# Binding GreA, one mutation pair at a time

The target is the bacterial transcription elongation factor GreA.

Target sequence: MKEREVPTNHIVDGLKEKLASLERELKVEIPERIRHARELGDLRESGEYETAKDRQGFLQARIAFLRRRIAELSTIDLSRIPRDRIAFGSTVHLKDPDTGEDKVYRLVASEEVNTERGWISPGSPVGQALLGRREGDTVNIRTPNGSRRCEIIRVVTLHDELAAETASP

Starting binder, a 65-residue minibinder: MTIKERMEKELEEIMEKYKNPKDFVKKFLKFIDKYEKQTDDFSILKASYDKADEYFDEIAEKLKQ

Co-folded model of the target and the binder:
């Protein structure tokens, strides 16, 4: 099934649900709060009016942001994900020079982060250090216990995974 | 400076300068439009969206008061 090959549709559905909730608040709840604050008069309820207007402005901005993010994610083309370097969806094998042990990270959506499994977001400090790097590069990985210098020994991109699946008769 | 480093620096400047949600979104979307034309790399753009999402969470927390 194609859903397992491109993990973005799950993320988009979650964002659409969040968007619908914010749109309902903006369309239904906020107008009622503003109307109620105006009916009670200015002096006693001006704080509620200002609070409702502040929330309204926030909701308008948040909705605009989410609509753009959903549009971008809904039109993702695998050609926009690099084939030859660490990118979203990549699995990265590192060698820790202090212990000699391998470490494996996978760059996933923020909603899928699981630090025990090594699933990290591109926006995290570790993700930022890895993004755009290639096999053979040396990187500094910042952890809560300090920086570690590691060598990237293997990268498996989304393209590599898809190529392996299509090469299997 | 790499495109990734430049984007990170510019986004931090936008977040520091624009504390009003409407102004921030306007500047952020222009920032995305600018860099979308300079790179085909979705992963770098997604990292910027992730940081902006965290910023909205911070604003939302302050508005609960």
């Amino acid at each position: 099934m194609k859903e397992r090959e491109v993990p973005t549709n799950h993320i988009v559905d979650g964002l659409k649900e969040k968007l619908a909730s914010l749109e309902r608040e903006l369309k239904v709840e906020i107008p009622e709060r503003i109307r109620h604050a105006r009916e009670l008069g200015d002096l006693r309820e001006s704080g509620e009016y200002e609070t409702a207007k502040d929330r309204q402005g926030f909701l308008q901005a948040r909705i605009a942001f989410l609509r753009r993010r959903i549009a971008e994610l809904s039109t993702i083309d695998l050609s926009r994900i690099p084939r030859d370097r660490i990118a979203f969806g990549s699995t990265v094998h590192l060698k820790d020079p202090d212990t000699g042990e391998d470490k494996v990270y996978r760059l996933v959506a923020s909603e899928e982060v699981n630090t025990e499994r090594g699933w990290i977001s591109p926006g995290s400090p570790v993700g930022q250090a890895l993004l755009g790097r290639r096999e053979g590069d040396t990187v500094n990985i910042r952890t809560p216990n300090g920086s570690r210098r590691c060598e990237i020994i293997r990268v498996v991109t989304l393209h590599d995974e898809l190529a392996a699946e299509t090469a299997s008769p | 400076m790499t495109i990734k480093e430049r984007m990170e620096k510019e986004l931090e400047e936008i977040m520091e300068k624009y504390k009003n949600p409407k102004d921030f979104v306007k500047k952020f979307l222009k920032f995305i439009d600018k860099y979308e034309k300079q790179t085909d790399d979705f992963s770098i753009l997604k990292a910027s969206y992730d940081k902006a999402d965290e910023y909205f969470d911070e604003i939302a927390e302050k508005l609960k008061q």

Structures and outcomes alike are computed: each verdict on binding rests on a score for a modelled interface, and nothing here was measured.

## Glu36→Lys/Tyr49→Phe

This pair was predicted to strengthen binding by a large margin, and both mutations entered the template. On the binder's second helix, Glu36 had formed a salt bridge with the target's Arg68 but sat near Glu72, another acid. Lys36 paired with Glu72 instead, at the price of lying close to Arg68 and Arg80. On the third helix, Phe49 kept Tyr49's contacts with Phe65, Arg69 and Glu72 and added Arg68. Relief of the acid-acid repulsion may have helped, but the round did not separate the two changes.

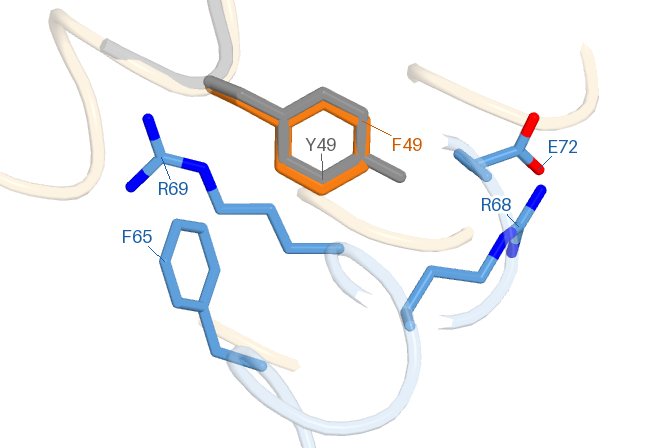
Tyr49→Phe on the binder, with the old side chain in gray, the new one in orange and the target's Phe65, Arg68, Arg69 and Glu72 in blue. These views use one predicted model apiece and draw its polar contacts as dashes; the description keeps to bonds found in a majority of the models.

## Asp53→Ser/Phe56→Met

Predicted binding stayed about level, so the template was left alone. Both residues are on helix 3. Asp53 had salt bridges with the target's Arg62 and Arg69; Ser53 kept only a hydrogen bond to Arg62, along with the packing against Phe65. Met56 still covered Ala61, Arg62 and Phe65 but let go of Phe58, and the binder's Ile59 and Leu63 lost Phe58 too. On contacts alone a drop might have been expected, and they do not explain why none appeared.

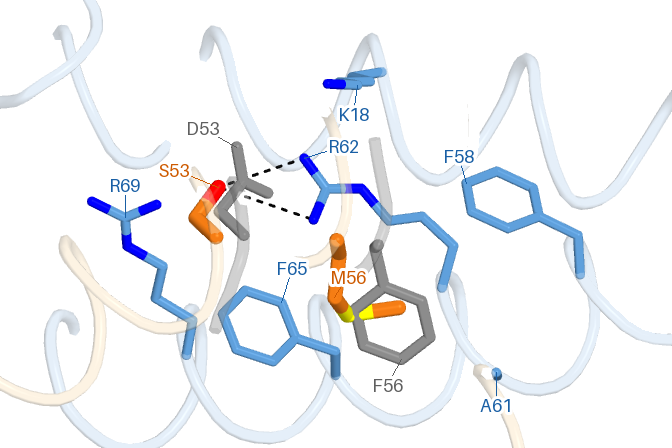
Asp53→Ser and Phe56→Met, shown with target residues including Phe58, Ala61, Arg62, Phe65 and Arg69.

## Lys46→Gln/Leu63→Met

Together these mutations were predicted to strengthen binding, by a clear but not dramatic step, and the template took on both. Lys46, on helix 3, had packed against the target's Ala109 with its charge close to Arg69. Gln46 rested on Pro122 instead. Near the end of the same helix, Met63 held on to Phe58 and also reached Asp54. Elsewhere, the backbone of the binder's Asp40 gained a hydrogen bond to Arg80, and Asp50 gained hydrogen bonds to Ser110 and to the backbone of Gly123. Removing a positive charge from beside an arginine is a plausible contributor.

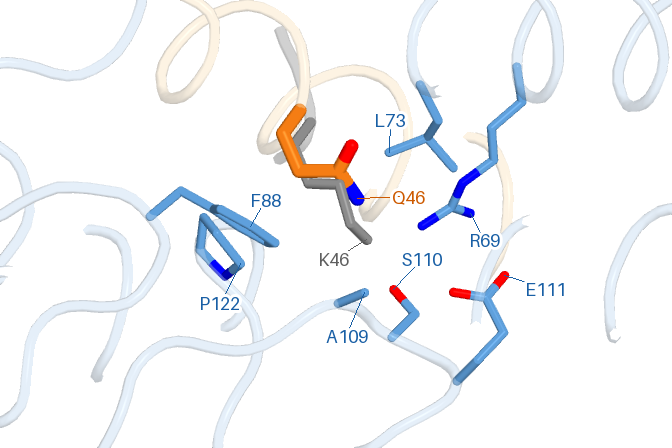
Lys46→Gln, with target residues including Arg69, Ala109, Glu111 and Pro122.

## Asp40→Asn/Asp50→Ser

No real change in binding was predicted, and the template kept both aspartates. In the loop before helix 3, Asn40 packed against the target's Arg80, where Asp40 had made a backbone hydrogen bond. On helix 3, Asp50 had a salt bridge with Arg69, hydrogen bonds to Ser110 and to the backbone of Gly123, and packing on that glycine. Ser50 retained only the bond to Ser110. The level result is not explained by these contacts, though it hints that the model does not lean heavily on Asp50's extra ones.

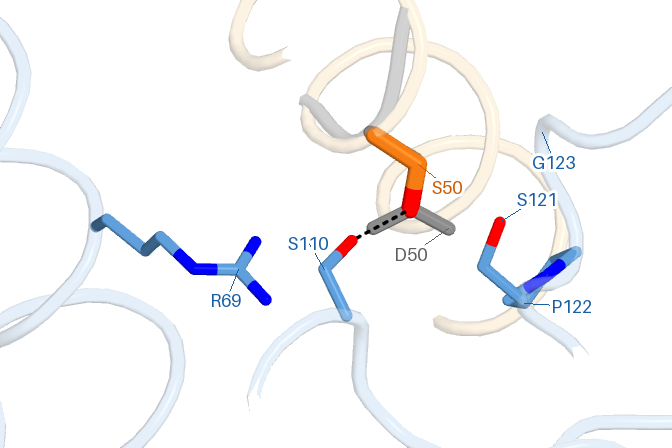
Asp50→Ser, with the target's Arg69, Ser110, Ser121, Pro122 and Gly123.

## Asp53→Ser/Phe56→Leu

Here too, binding was predicted to hold roughly steady, and neither mutation was carried forward. Ser53 again swapped a salt bridge with the target's Arg62 for a hydrogen bond and still packed on Phe65. Leu56 touched Phe58, Arg62 and Phe65, missing only Ala61 from Phe56's set. The binder's Gln46 picked up a hydrogen bond to Arg69. Leucine is nonpolar, as phenylalanine is, which may be why the greasy contacts largely survived.

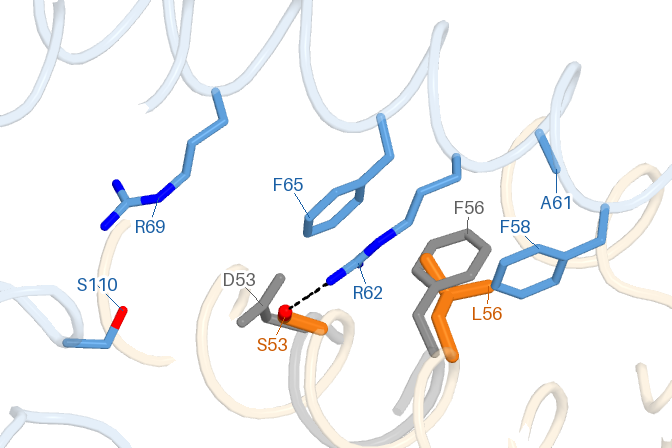
Asp53→Ser and Phe56→Leu, with target residues including Phe58, Ala61, Arg62 and Phe65.

## Phe49→Tyr/Ala60→Lys

The prediction was a large loss of binding, with the binder modelled in a different pose; the template stood. Phe49 had packed against the target's Phe65, Arg68, Arg69 and Glu72, whereas Tyr49 met Phe58, Arg62 and Phe65. Ala60, further along helix 3, had sat against Phe58. Lys60 ended up near the target's Arg33, a like charge. A charged lysine is a poor substitute for a small nonpolar residue facing an aromatic ring, but the round does not show which mutation moved the binder.

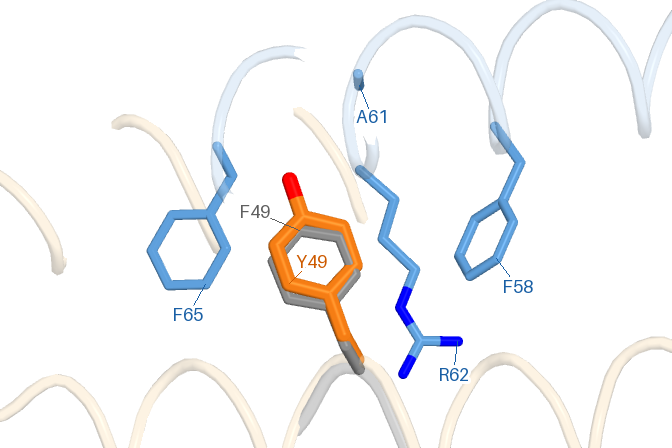
Phe49→Tyr, with the old binder laid onto the new pose and the target's Phe58, Ala61, Arg62 and Phe65 drawn.

## Leu29→Ile/Asp53→Tyr

Predicted binding barely moved, and the template did not change. On helix 2, Ile29 packed on the target's Arg68 just as Leu29 had. Tyr53 gave up the salt bridge with Arg62 but stayed on Phe65, and added packing on Ser110 and Glu111 plus a hydrogen bond to Glu111. Around them, the binder's Val25 reached Ala64 and Gln46 bonded to Arg69 and Ser110, while Asp50 and Asp57 lost their salt bridges with Arg69 and Arg62. These gains and losses may roughly have cancelled.

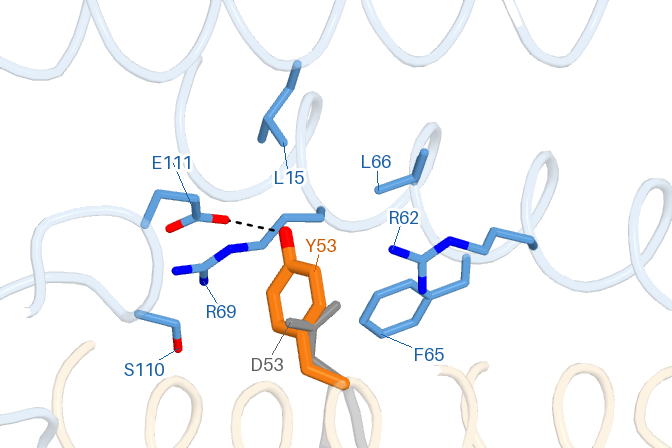
Asp53→Tyr, with target residues including Arg62, Phe65, Arg69, Ser110 and Glu111.

## Phe28→Leu/Ala47→His

This combination was predicted to weaken binding severely, and it was dropped. Phe28, on helix 2, had packed against the target's Phe65, and Ala47, on helix 3, against Pro122. Neither replacement kept a lasting contact. The whole binder shifted, and Lys4 lost its hydrogen bond to the backbone of Gln128 and its packing on Leu131. Leucine is nonpolar but lacks the aromatic ring, while histidine is much larger than alanine; either could have contributed.

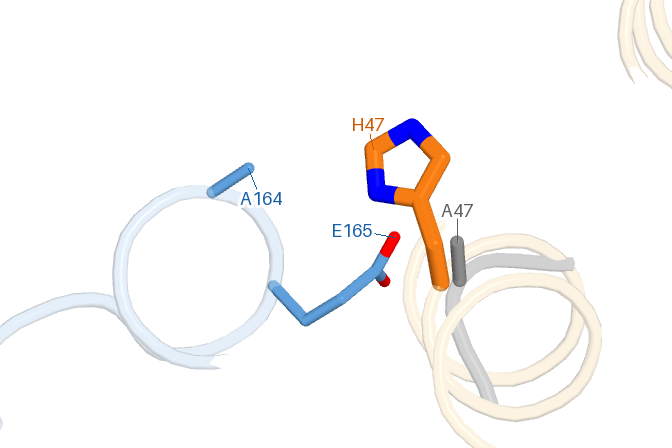
Ala47→His, with the old binder laid onto the new pose and the target's Ala164 and Glu165 drawn.

## Lys4→Gln/Phe49→Met

Binding was predicted to come out about even, leaving the template as it was. On helix 1, Gln4 still packed on the target's Leu131 but no longer hydrogen-bonded to the backbone of Gln128. Met49 kept Phe65, Arg68 and Arg69, losing only Glu72. Methionine is large and nonpolar, so it may stand in passably for phenylalanine here.

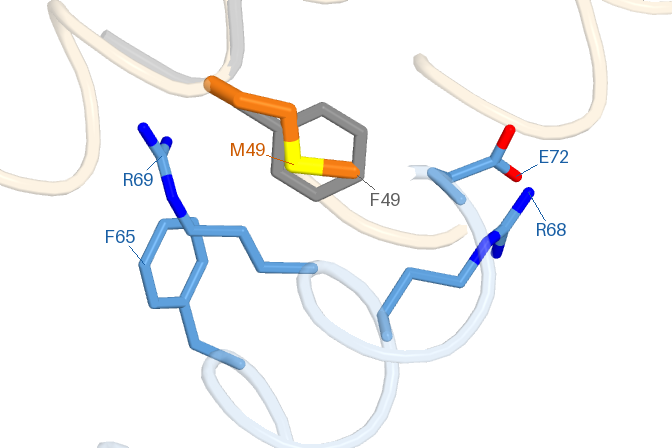
Phe49→Met, with the target's Phe65, Arg68, Arg69 and Glu72.

## Ile44→Leu/Lys51→Val

The pair was predicted to strengthen binding, again by a plain margin, and the template gained both mutations. At position 44, on helix 3, leucine grazed the target's Leu131 just as lightly as isoleucine had. Lys51 had made only glancing contact with Gly123; Val51 packed firmly against it. The backbone bond from the binder's Asp40 to Arg80 disappeared. A nonpolar side chain may suit the spot by Gly123 better than a charged one, though the two mutations were not tested apart.

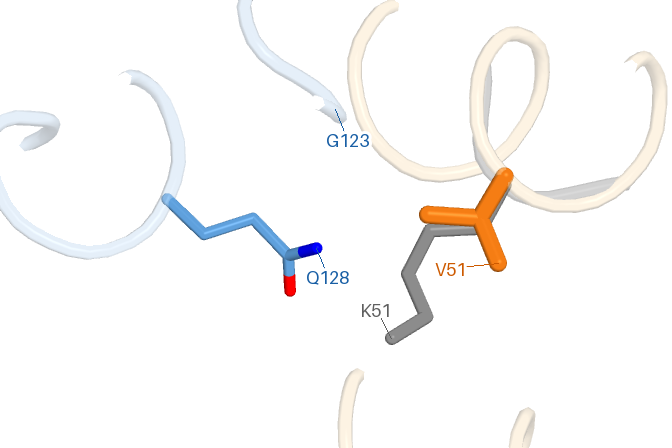
Lys51→Val, with the target's Gly123 and Gln128.

## Phe28→Ile/Leu45→Lys

Binding was predicted to weaken greatly, so the template kept Phe28 and Leu45. Ile28 had no steady contact with the target, where Phe28 had packed on Phe65. Lys45, on helix 3, did gain packing and a salt bridge with Glu72, which Leu45 had hardly touched. Meanwhile, the binder's Pro21 came away from Phe58, Lys22 from Gly57 and Lys4 from Leu131. The new charge pair evidently did not compensate in the model, and the missing aromatic ring at position 28 is one likely reason.

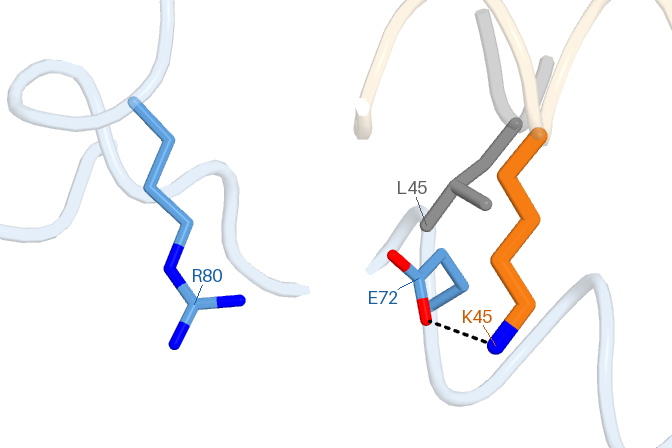
Leu45→Lys, with the target's Glu72 and Arg80.

## Val51→Lys/Ala60→Val

A large drop in binding was predicted, along with a different pose, and neither mutation was kept. Lys51 lost the packing on the target's Gly123. Val60 packed against Thr51 of the target rather than Phe58, which Ala60 had touched. Lysine had occupied position 51 in earlier templates, so it seems unlikely to account for the new pose alone. The extra bulk of valine at position 60 may matter, but this round cannot settle it.

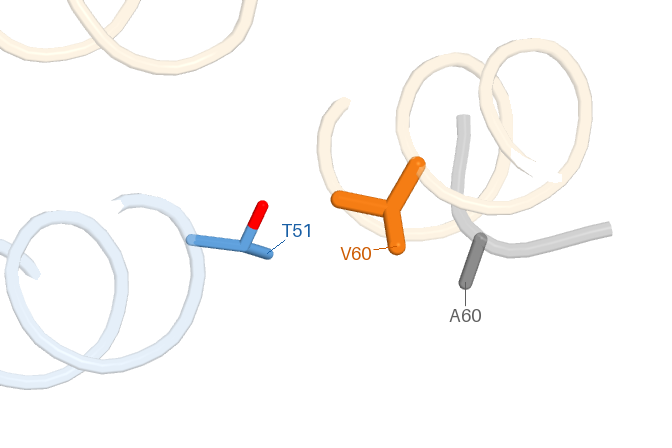
Ala60→Val, with the old binder laid onto the new pose and the target's Thr51 drawn.

## Glu8→Ala/Ile32→Leu

The model saw little difference in binding, and the template carried on unaltered. Glu8, on helix 1, had only brushed the target's Gln128, and Ala8 made no steady contact. Leu32, on helix 2, packed on Arg68 as Ile32 had. Nearby, Lys4 exchanged its packing on Leu131 for a hydrogen bond to that residue's backbone, and Gln46 bonded to Arg69 as Asp50 lost its salt bridge there. With so little removed directly, a level result is unsurprising.

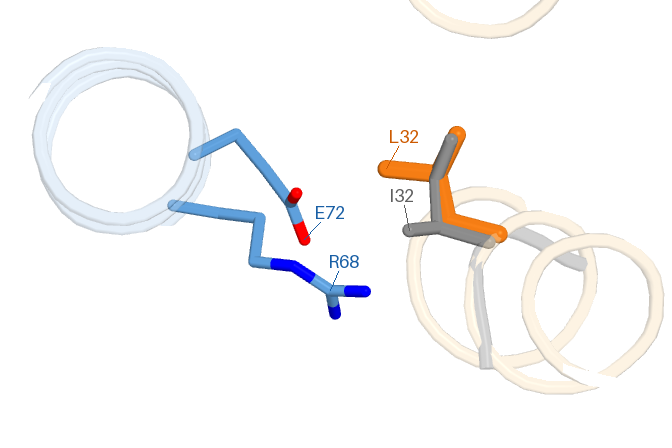
Ile32→Leu, with the target's Arg68 and Glu72.

## Pro21→Ser/Ile32→Leu

Predicted binding was again close to unchanged, and the template retained Pro21 and Ile32. Ser21, at the start of helix 2, still packed against the target's Phe58, and Leu32 still lay on Arg68. Both contacts survived, which fits the outcome.

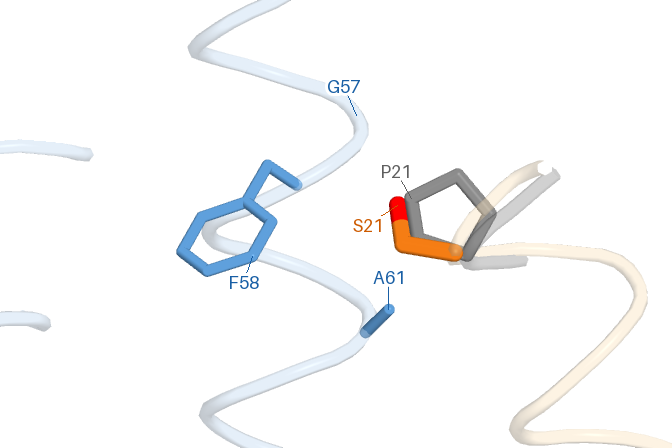
Pro21→Ser, with the target's Gly57, Phe58 and Ala61.

## Phe49→Gln/Asp50→Thr

These mutations were predicted to weaken binding heavily, and were not adopted. Gln49 merely skimmed the target's Phe65 and Arg69, where Phe49 had packed on both and on Arg68 and Glu72. Thr50 kept the hydrogen bond to Ser110 and the packing on Gly123, but not the salt bridge with Arg69 or the bond to Gly123's backbone. The binder's Lys36 and Met63 also lost packing, on Glu72 and Phe58. Since Ser50 had been tolerated earlier with similar losses, suspicion falls on the polar glutamine, without proof.

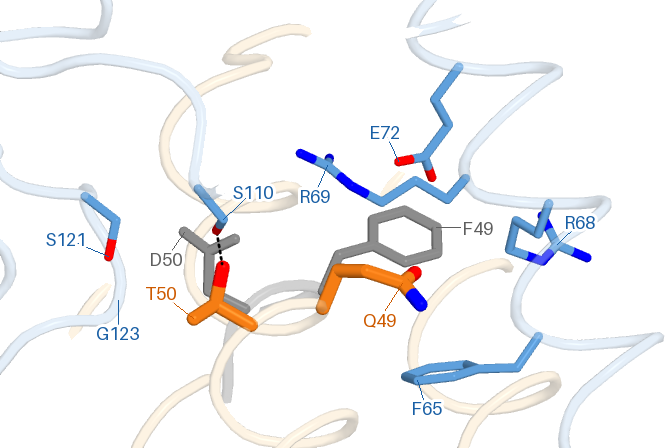
Phe49→Gln and Asp50→Thr, with target residues including Phe65, Arg68, Arg69, Glu72, Ser110 and Gly123.

## Asp33→Glu/Asp41→Lys

Binding was predicted to weaken, clearly though not drastically, and the template kept both aspartates. Glu33, on helix 2, preserved the salt bridge with the target's Arg68. In the loop, Asp41 had packed on Pro82 and paired with Arg85; Lys41 did neither. The mutual backbone hydrogen bond between the binder's Phe42 and Arg80 vanished as well. A positive lysine cannot form a salt bridge with an arginine, which probably counted against it.

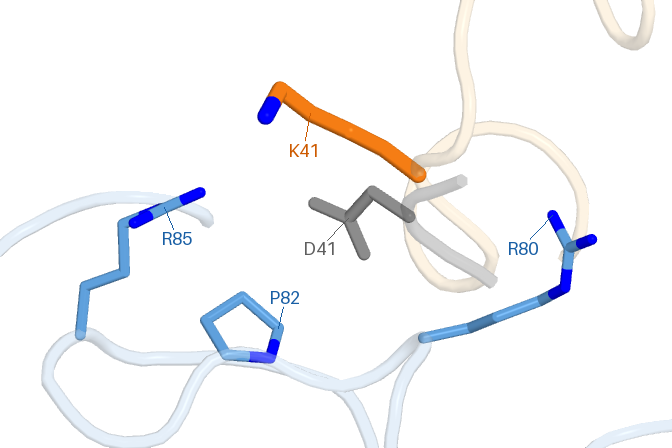
Asp41→Lys, with the target's Arg80, Pro82 and Arg85.

## Lys4→Gln/Phe42→Lys

This pair, too, was predicted to weaken binding by a plain margin, and it was set aside. Phe42, at the start of helix 3, had packed on the target's Glu72, Leu73, Ile76, Arg80 and Phe88 and shared a backbone hydrogen bond with Arg80. Lys42 offered just a salt bridge with Glu72. Gln4 only grazed Gln128 and Leu131. Because Gln4 had made little difference beside Met49, the loss of phenylalanine's broad nonpolar surface is the likelier cause.

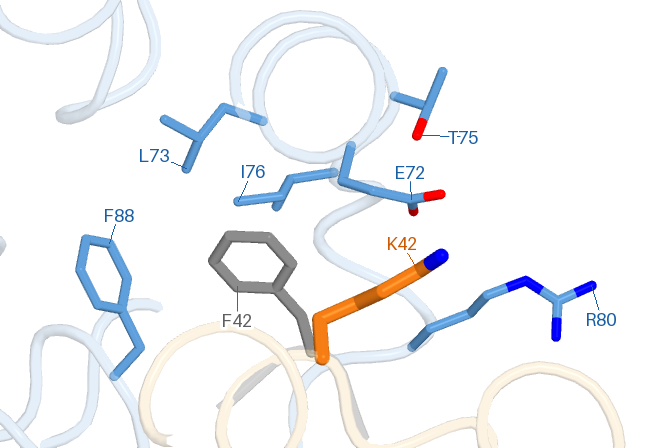
Phe42→Lys, with target residues including Glu72, Leu73, Ile76, Arg80 and Phe88.

## The best design

The best design was the template formed by Ile44→Leu/Lys51→Val, which also carried Lys36, Phe49, Gln46 and Met63. It was predicted to bind far more strongly than the starting design.

Best binder sequence: MTIKERMEKELEEIMEKYKNPKDFVKKFLKFIDKYKKQTDDFSLLQASFDVADEYFDEIAEKMKQ

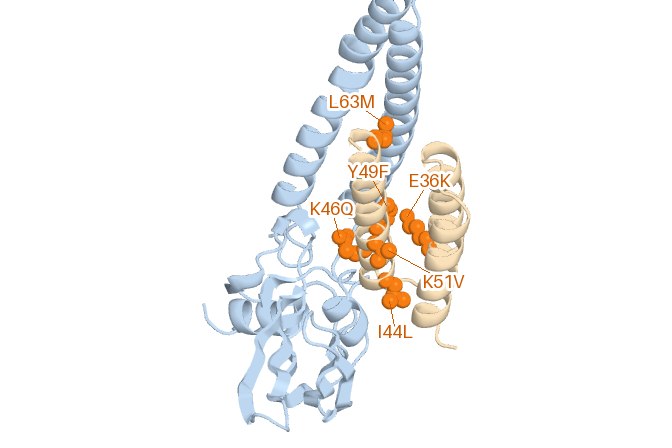
The whole final complex, with the target in pale blue, the binder in pale orange and the side chains that differ from the start as orange spheres.

## What this target wants from a binder

The predictions favor a nonpolar face built from helices 2 and 3. Position 28 appears to want phenylalanine against the target's Phe65: leucine and isoleucine both fared badly, though each had a partner mutation. Position 42 favors phenylalanine over lysine. Position 49 favors a large nonpolar side chain; phenylalanine served best, methionine passed and glutamine did not, while tyrosine's part remains unclear. Position 56 accepted methionine or leucine.

Position 60, facing Phe58, seems best left as small alanine, since lysine and valine each coincided with a changed pose. Alanine at 47 and valine at 51 also look sensible, on thinner evidence.

Charge should answer the target's own. The predictions favor an acid at 41 near Arg85 and at 33 near Arg68, where aspartate and glutamate both kept the salt bridge. They also favor lysine at 36 beside Glu72, and neutral glutamine rather than lysine at 46, near Arg69. Positions 4, 21, 29, 32 and 53 look more forgiving in the substitutions tried.

What to avoid, then, is polar or charged side chains in the nonpolar face, extra bulk at position 60, and lysines aimed at the target's arginines without an acid to pair with. Most of these lessons come from paired mutations, so testing them singly would be the natural check.